Client: The target is an interferon a3-like protein from Elopomorpha: MHMWNLFAFTLLCSVQSLSGCLWIQHGFRLASGESLSLLDQMGGDFTEDHVPVPFPNPLYRRVSKAQVEDKITFLSETSDQIIKLFNGNLDAVAWNKQKLDHFLAVLDRQSRELKTCVPSSRKYEKRLTRYFSKLKKDVLKQRNFDSPSWELVRKEVRRHLQRLDLISASVKKEMK

My starting design is a 63-residue minibinder: GPPWADYSPEQRAEHAEHREQLKLLVKLQQADIKEELAKPGANENTYPVPIFSAGLRLAESLL

Structure prediction before any mutation:
């Protein structure tokens, strides 16, 4: 009795995982284009100033070698971290609020759709969380959330979105 | 040009890695645009082509 119910639950979860990744095939490319366009449109020219936190290239290299499910989890987790980063302390920026809100809505849908592709029990990557915490602390908090620090973050987020686009292409190719 | 002579080998490697990533992204975005333009009724002004084209121009400007 107990073993039969566990077997049925495990089988059902496996079927949903296999069938649930239509977003990668049909939605992600559009979402990537829209999010980058909105990030560009919400402000002026991107700053040329150097971001004083290293971009996490080693993490992206590790993810590029990961299994498809781990790549999908990383896409979702990174989307969530970017959304969280823009949660408050925006008084100093002169960004277009409707474009910012739309940008965040695109990422939120992207994250939610990607989560339907993977088992819900997968753990967040601690290295990713530490990086975004360091970005917030060393760029935003240290500079009291001023406009130049937010422009550094906007530029850094652009680079993340471009790298996520490359990972999604790899996932799409692996699933065909 | 830029003062690259003062950069460490690690910093120069990081810049080269970023440039290679951007080249790959340009190829990906060009392929996306080509795929969309092949659809019936599509042209450079039909959704979503302008969005992908803006992304392509952005990536190219960083090279």
């Amino acid at each position: 009795m107990h073993m039969w119910n566990l077997f049925a639950f495990t089988l059902l979860c496996s079927v949903q995982s296999l069938s649930g990744c239509l977003w990668i095939q049909h939605g992600f490319r559009l979402a990537s284009g829209e999010s980058l366009s909105l990030l560009d449109q919400m402000g002026g020219d991107f700053t040329e100033d150097h971001v004083p936190v290293p971009f996490p290239n080693p993490l992206y290299r590790r993810v590029s070698k990961a299994q498809v499910e781990d790549k999908i989890t990383f896409l979702s987790e990174t989307s969530d971290q970017i959304i969280k980063l823009f949660n408050g302390n925006l008084d100093a920026v002169a960004w277009n609020k409707q474009k910012l809100d739309h940008f965040l809505a695109v990422l939120d849908r992207q994250s939610r759709e990607l989560k339907t592709c993977v088992p819900s029990s997968r753990k967040y990557e601690k290295r990713l969380t530490r990086y975004f915490s360091k970005l917030k602390k060393d760029v935003l908090k240290q500079r009291n959330f001023d406009s130049p620090s937010w422009e550094l973050v906007r530029k850094e987020v652009r680079r993340h979105l471009q790298r996520l686009d490359l990972i999604s292409a790899s996932v799409k190719k692996e699933m065909k | 040009g830029p003062p690259w002579a003062d950069y460490s080998p690690e910093q120069r490697a990081e810049h080269a890695e970023h440039r290679e990533q951007l080249k790959l992204l340009v190829k990906l975005q060009q392929a996306d645009i080509k795929e969309e333009l092949a659809k019936p009724g599509a042209n450079e002004n039909t959704y979503p082509v302008p969005i992908f084209s803006a992304g392509l121009r952005l990536a190219e400007s960083l090279l």

How does it sit on the target?

Consultant: The structures and outcomes here are all computed predictions, with no assay behind them. On the binder's first helix, E14 and E17 form salt bridges with target R159 and R61 respectively, and both meet target N57. Binder H18 rests against target R159, and binder Q21 hydrogen-bonds to target N57 and R163. Farther along, binder L25 lies against target Q162, D165 and L166, binder L28 meets target D165 and A169, and binder D32 pairs with target R29.

In the binder's loop, P48 touches target L30. On its second helix, I51 covers target G33 and E34, F52 covers target R29 and L30, and L58 and L62 lean on target R158. This design is our reference until a better one replaces it.

Client: What does Y47L in the binder do to the interaction?

Consultant: It is predicted to loosen it greatly. Y47, in the binder's loop, only grazes target L30 and E34, and leucine keeps no steady contact. The pose shifts: binder P50 settles against target G33 and E34, while the losses include the hydrogen bond from binder Q21 to target N57. The tyrosine may help position the binder despite its light contact.

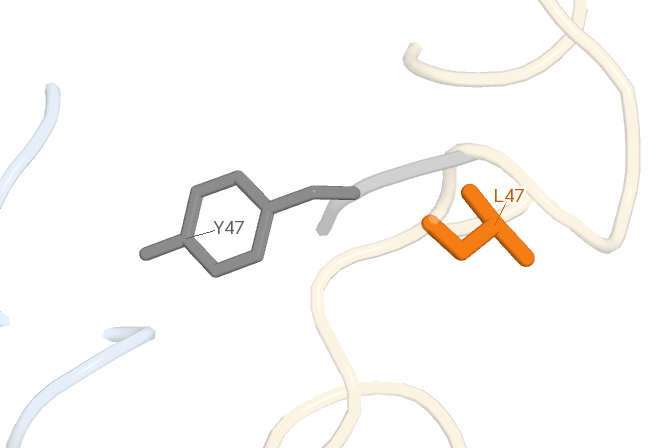
Y47L, with the old binder laid onto the new pose, the old side chain gray and the new one orange; target residues, blue in close-ups, are too distant to be drawn here. Each close-up shows one of several predicted models, with close polar atoms joined by dashes; some don't hold up in repeat predictions, and the text doesn't count them.

Client: Does the L25S design bind less well than the reference?

Consultant: Yes, far less well in the prediction. L25, on the first helix, nestles against target Q162, D165 and L166, and with serine the binder has no reliable placement. A small polar side chain probably cannot replace leucine's nonpolar bulk against that target helix.

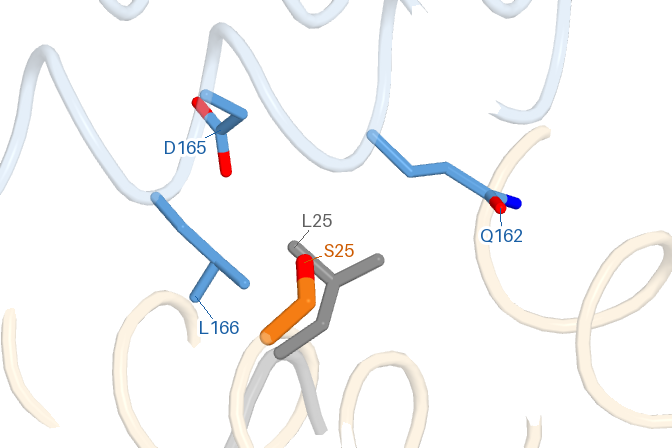
L25S, with target Q162, D165 and L166.

Client: What would you expect E35Q to do to binding strength, if anything?

Consultant: I would expect it to weaken binding sharply. E35, on the first helix, has no steady target contact, yet the glutamine design cannot be placed with confidence. Losing a negative charge near target R29 might matter, but the contacts do not explain the result.

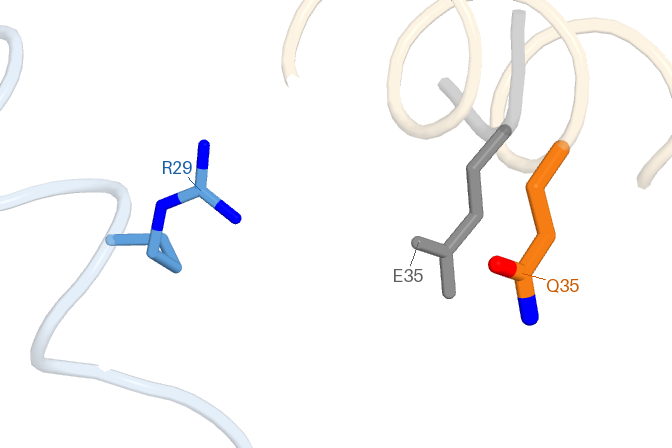
E35Q, with target R29.

Client: Should Y47R go into the affinity-maturation round?

Consultant: No; it seems to undermine predicted binding badly. The loop tyrosine's light touch on target L30 and E34 gives way to an uncertain pose. Since leucine also fares poorly, the aromatic ring may supply a shape that neither replacement offers.

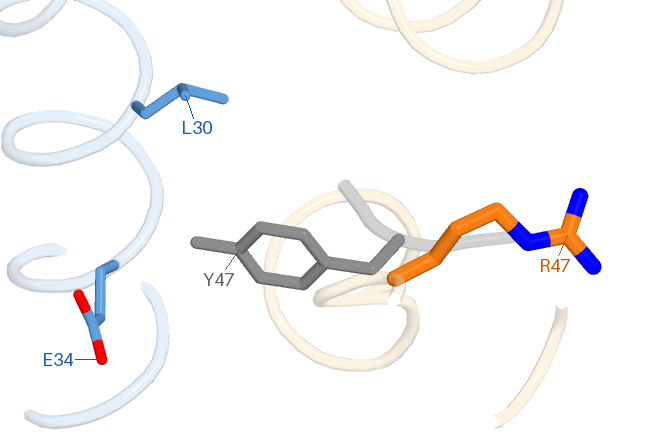
Y47R, with target L30 and E34.

Client: I need a binder at least as good as the reference. Does L25D clear that bar?

Consultant: No, it is predicted to fall far short. Leucine's fit against target Q162, D165 and L166 is replaced by no dependable arrangement. Aspartate may repel target D165, though the serine result suggests that losing the nonpolar packing is damaging enough.

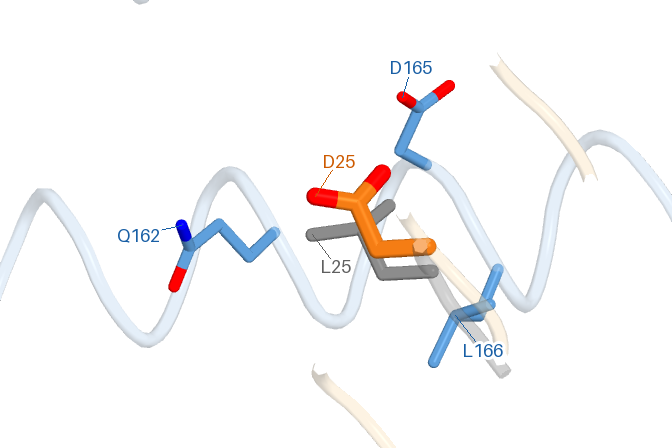
L25D laid onto the earlier design's pose, with target Q162, D165 and L166.

Client: Tell me what E36D does to the interaction.

Consultant: It loosens the modelled interaction severely. E36, on the first helix, holds no lasting contact with the target, and aspartate leaves the pose unresolved. The charge is unchanged and the contacts offer no explanation, although aspartate's lower preference for helices could contribute.

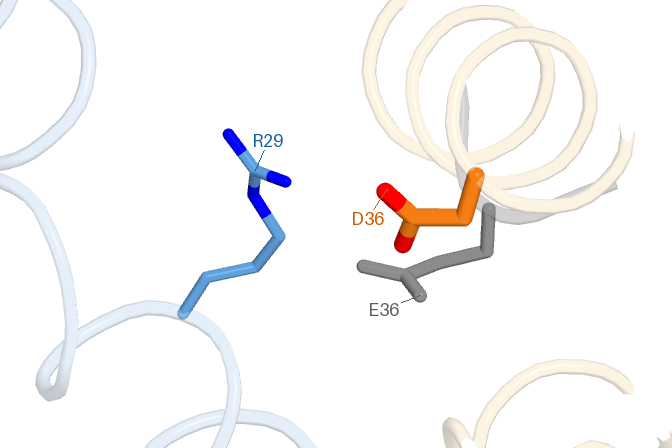
E36D laid onto the earlier design's pose, with target R29.

Client: Does the L62Q design bind less well than the reference?

Consultant: No, it is predicted to bind better. Near the end of the second helix, L62 rests on target R158. Glutamine keeps that contact and adds a hydrogen bond to target Q162, so its amide probably suits this polar patch better. The L62Q design becomes the reference.

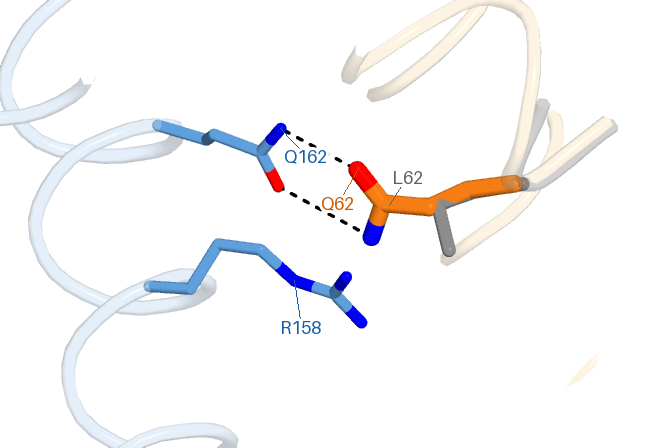
L62Q, with target R158 and Q162.

Client: What effect on binding would you expect from E17Y?

Consultant: Probably a large weakening, going by the prediction. E17, on the first helix, lies against target N57 and forms a salt bridge with target R61. With tyrosine, no convincing pose emerges. A bulky neutral ring cannot preserve that charge pair, which may account for the loss.

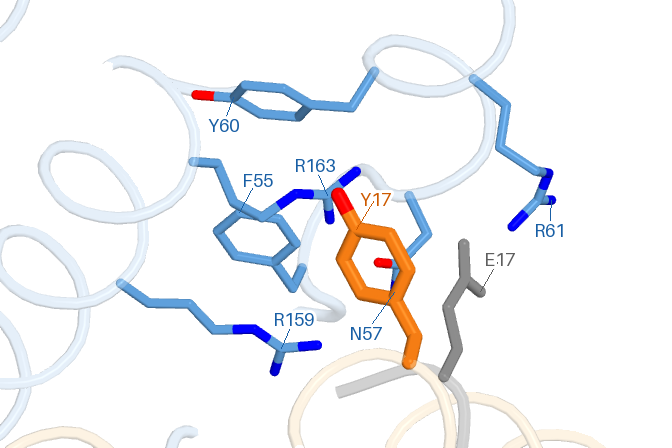
E17Y laid onto the earlier design's pose, with target residues including N57, R61 and R159.

Client: Does Q21L belong in the affinity-maturation round?

Consultant: It is optional; predicted binding seems unaffected. In the current reference, Q21 on the first helix leans on target R163. Leucine does too and also reaches target L166, while binder E17 loses touch with target N57. The gain and loss may offset each other. The reference keeps Q21.

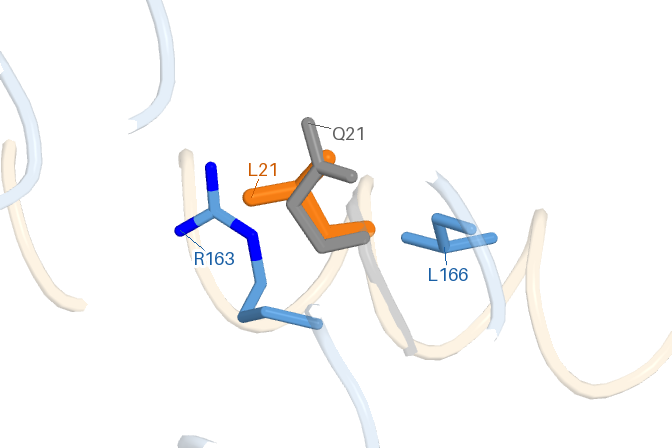
Q21L, with target R163 and L166.

Client: Is the L58F design at least as good as the reference?

Consultant: No, its computed binding falls far short. In the reference, L58 on the second helix fits against target L36, F46 and R158. Phenylalanine keeps the latter two but loses L36. Other losses include binder E14's salt bridge to target R159 and binder Q62's packing against target R158. The ring may be too bulky here, disturbing the fit elsewhere.

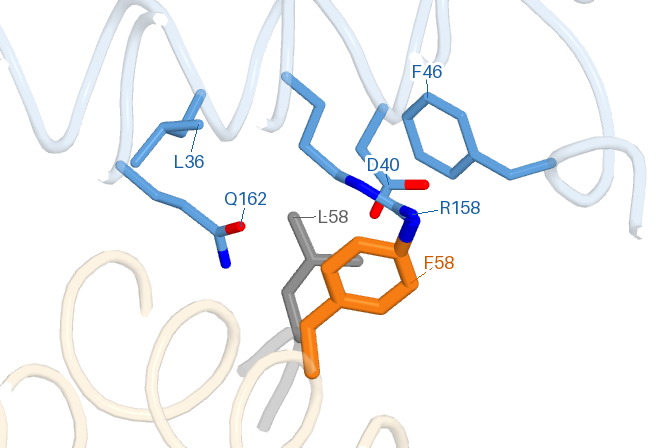
L58F, with target L36, D40, F46, R158 and Q162.

Client: What does D32R do to the interaction?

Consultant: It tightens the predicted interaction. D32, on the first helix, forms a salt bridge with target R29. Arginine bridges to target D165 instead, while lying against R29 despite their like charges, and binder E35 now pairs with R29. Binder L28 and I51 lose some packing, but the rearranged charge pairs plausibly outweigh those costs. This design, carrying L62Q and D32R, becomes the reference.

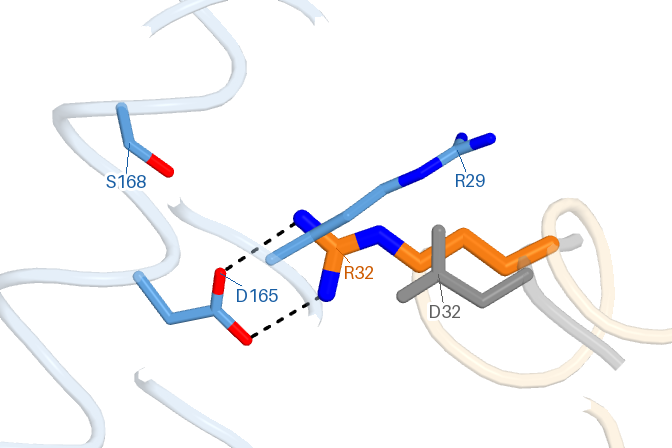
D32R, with target R29, D165 and S168.

Client: Does the Q29M design bind less well than that reference?

Consultant: Yes, it is predicted to bind much less well. Binder Q29, on the first helix, only brushes target D165, and with methionine the binder's placement is uncertain. A polar amide may suit these charged surroundings better, but so light a contact hardly explains so large a drop.

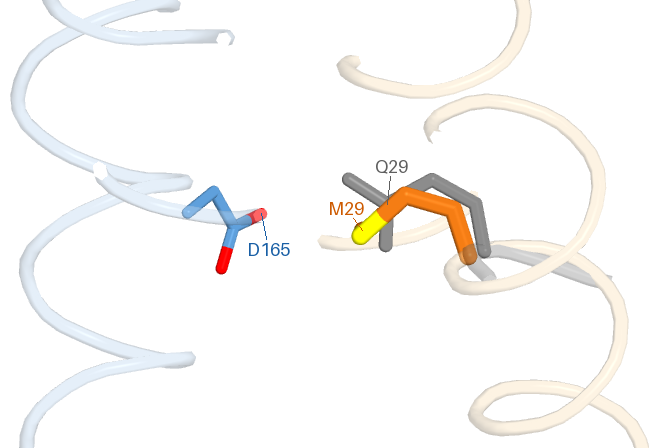
Q29M laid onto the earlier design's pose, with target D165.

Client: What would you expect L24I to do to binding strength?

Consultant: Probably nothing; the prediction is about the same. At this first-helix position, leucine and isoleucine both just skim target L166, so the different branching seems to matter little. L24 stays.

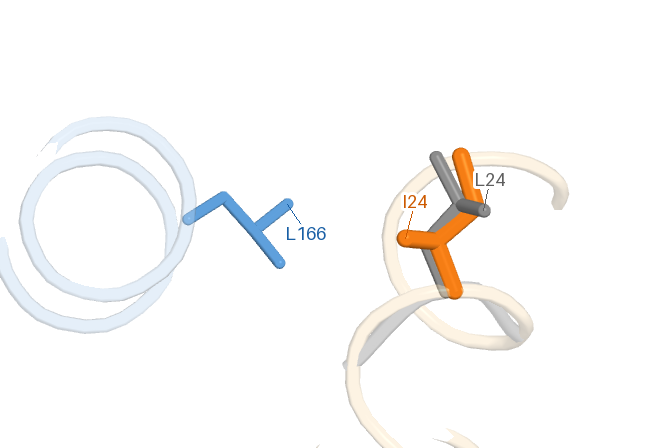
L24I, with target L166.

Client: Should Q21D go into the affinity-maturation round?

Consultant: That is optional; modelled binding is essentially unchanged. Binder Q21 now both touches and hydrogen-bonds to target R163. Aspartate trades the hydrogen bond for a salt bridge and also meets target L166. With leucine tolerated too, this position appears to accept several ways of meeting R163. The reference retains glutamine.

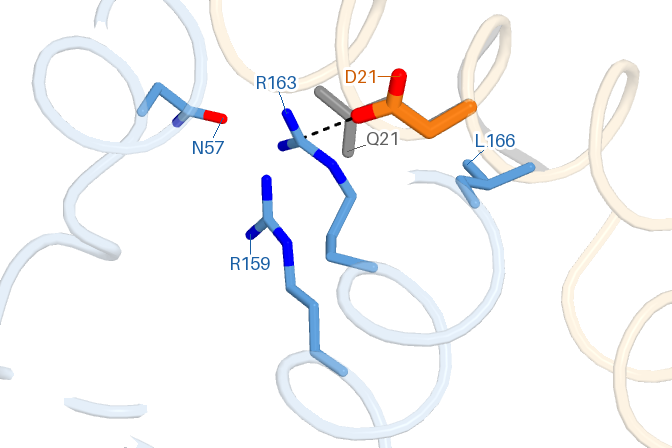
Q21D, with target N57, R159, R163 and L166.

Client: Does R32K clear the bar set by the reference?

Consultant: Yes, it is predicted to match it. Lysine preserves arginine's contact with target R29 and its salt bridge to target D165. Binder Q29 gains a hydrogen bond to target D165, binder Y47 gains one to target E34, and binder L28 reaches target L166, without a clear net benefit. Either long, positive side chain seems to serve, and R32 stays.

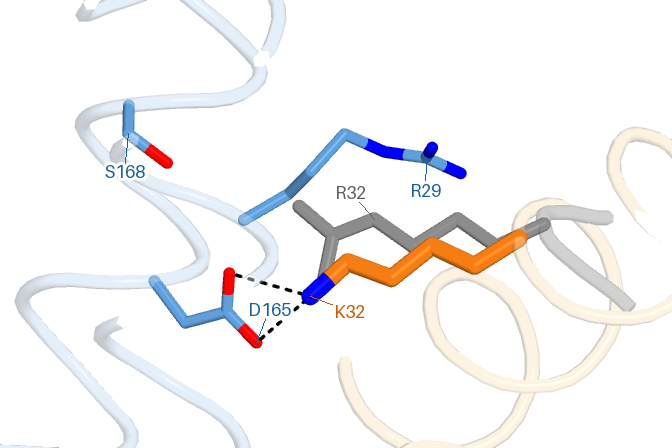
R32K, with target R29, D165 and S168.

Client: Tell me what P50K does to the interaction.

Consultant: Nothing notable; the predicted interaction holds. Neither proline nor lysine makes a lasting target contact from this spot early in the second helix, which may explain the tolerance. Nearby, binder Y47 engages target E34 and binder I51 meets target L30, with no evident advantage. P50 stays.

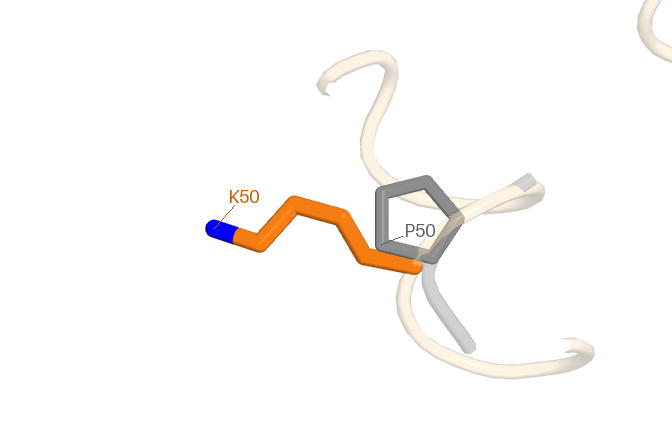
P50K, with no target residue near enough to be drawn.

Client: Which design is best overall?

Consultant: The one carrying D32R and L62Q, which has a confidently modelled interface and is predicted to bind far better than the start: GPPWADYSPEQRAEHAEHREQLKLLVKLQQARIKEELAKPGANENTYPVPIFSAGLRLAESQL

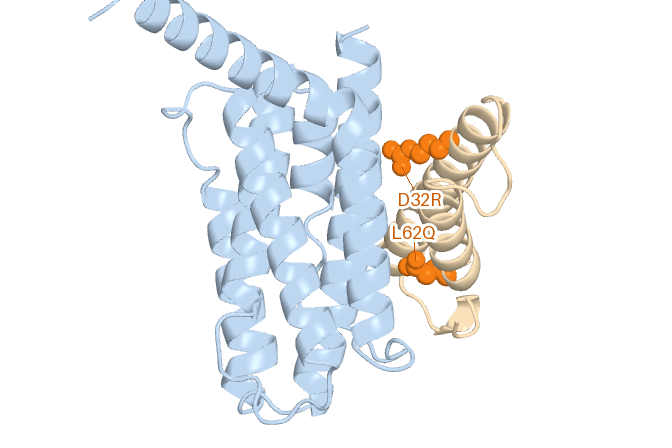
The whole final complex, with the target pale blue, the binder pale orange and the side chains changed by D32R and L62Q as orange spheres.

Client: So what does this target want from a binder?

Consultant: The predictions favor well-fitted nonpolar side chains flanked by matched charges. On the binder, that means leucine at 25 against target Q162, D165 and L166, and leucine at 58 against target L36 and R158. They favor glutamate at 17 for target R61, arginine or lysine at 32 for target D165, and glutamate at 35 for target R29. At 62 they prefer glutamine, which can both pack and hydrogen-bond. Binder E14, H18, L28, P48, I51 and F52 also line the interface, though no change tests them.

Binder positions 21, 24 and 50 tolerate the replacements tried. The predictions argue against small polar or acidic residues at 25 and against aromatic rings at 17 or 58. They also favor keeping binder Q29, E36 and Y47: a side chain with little or no target contact is not necessarily free to change.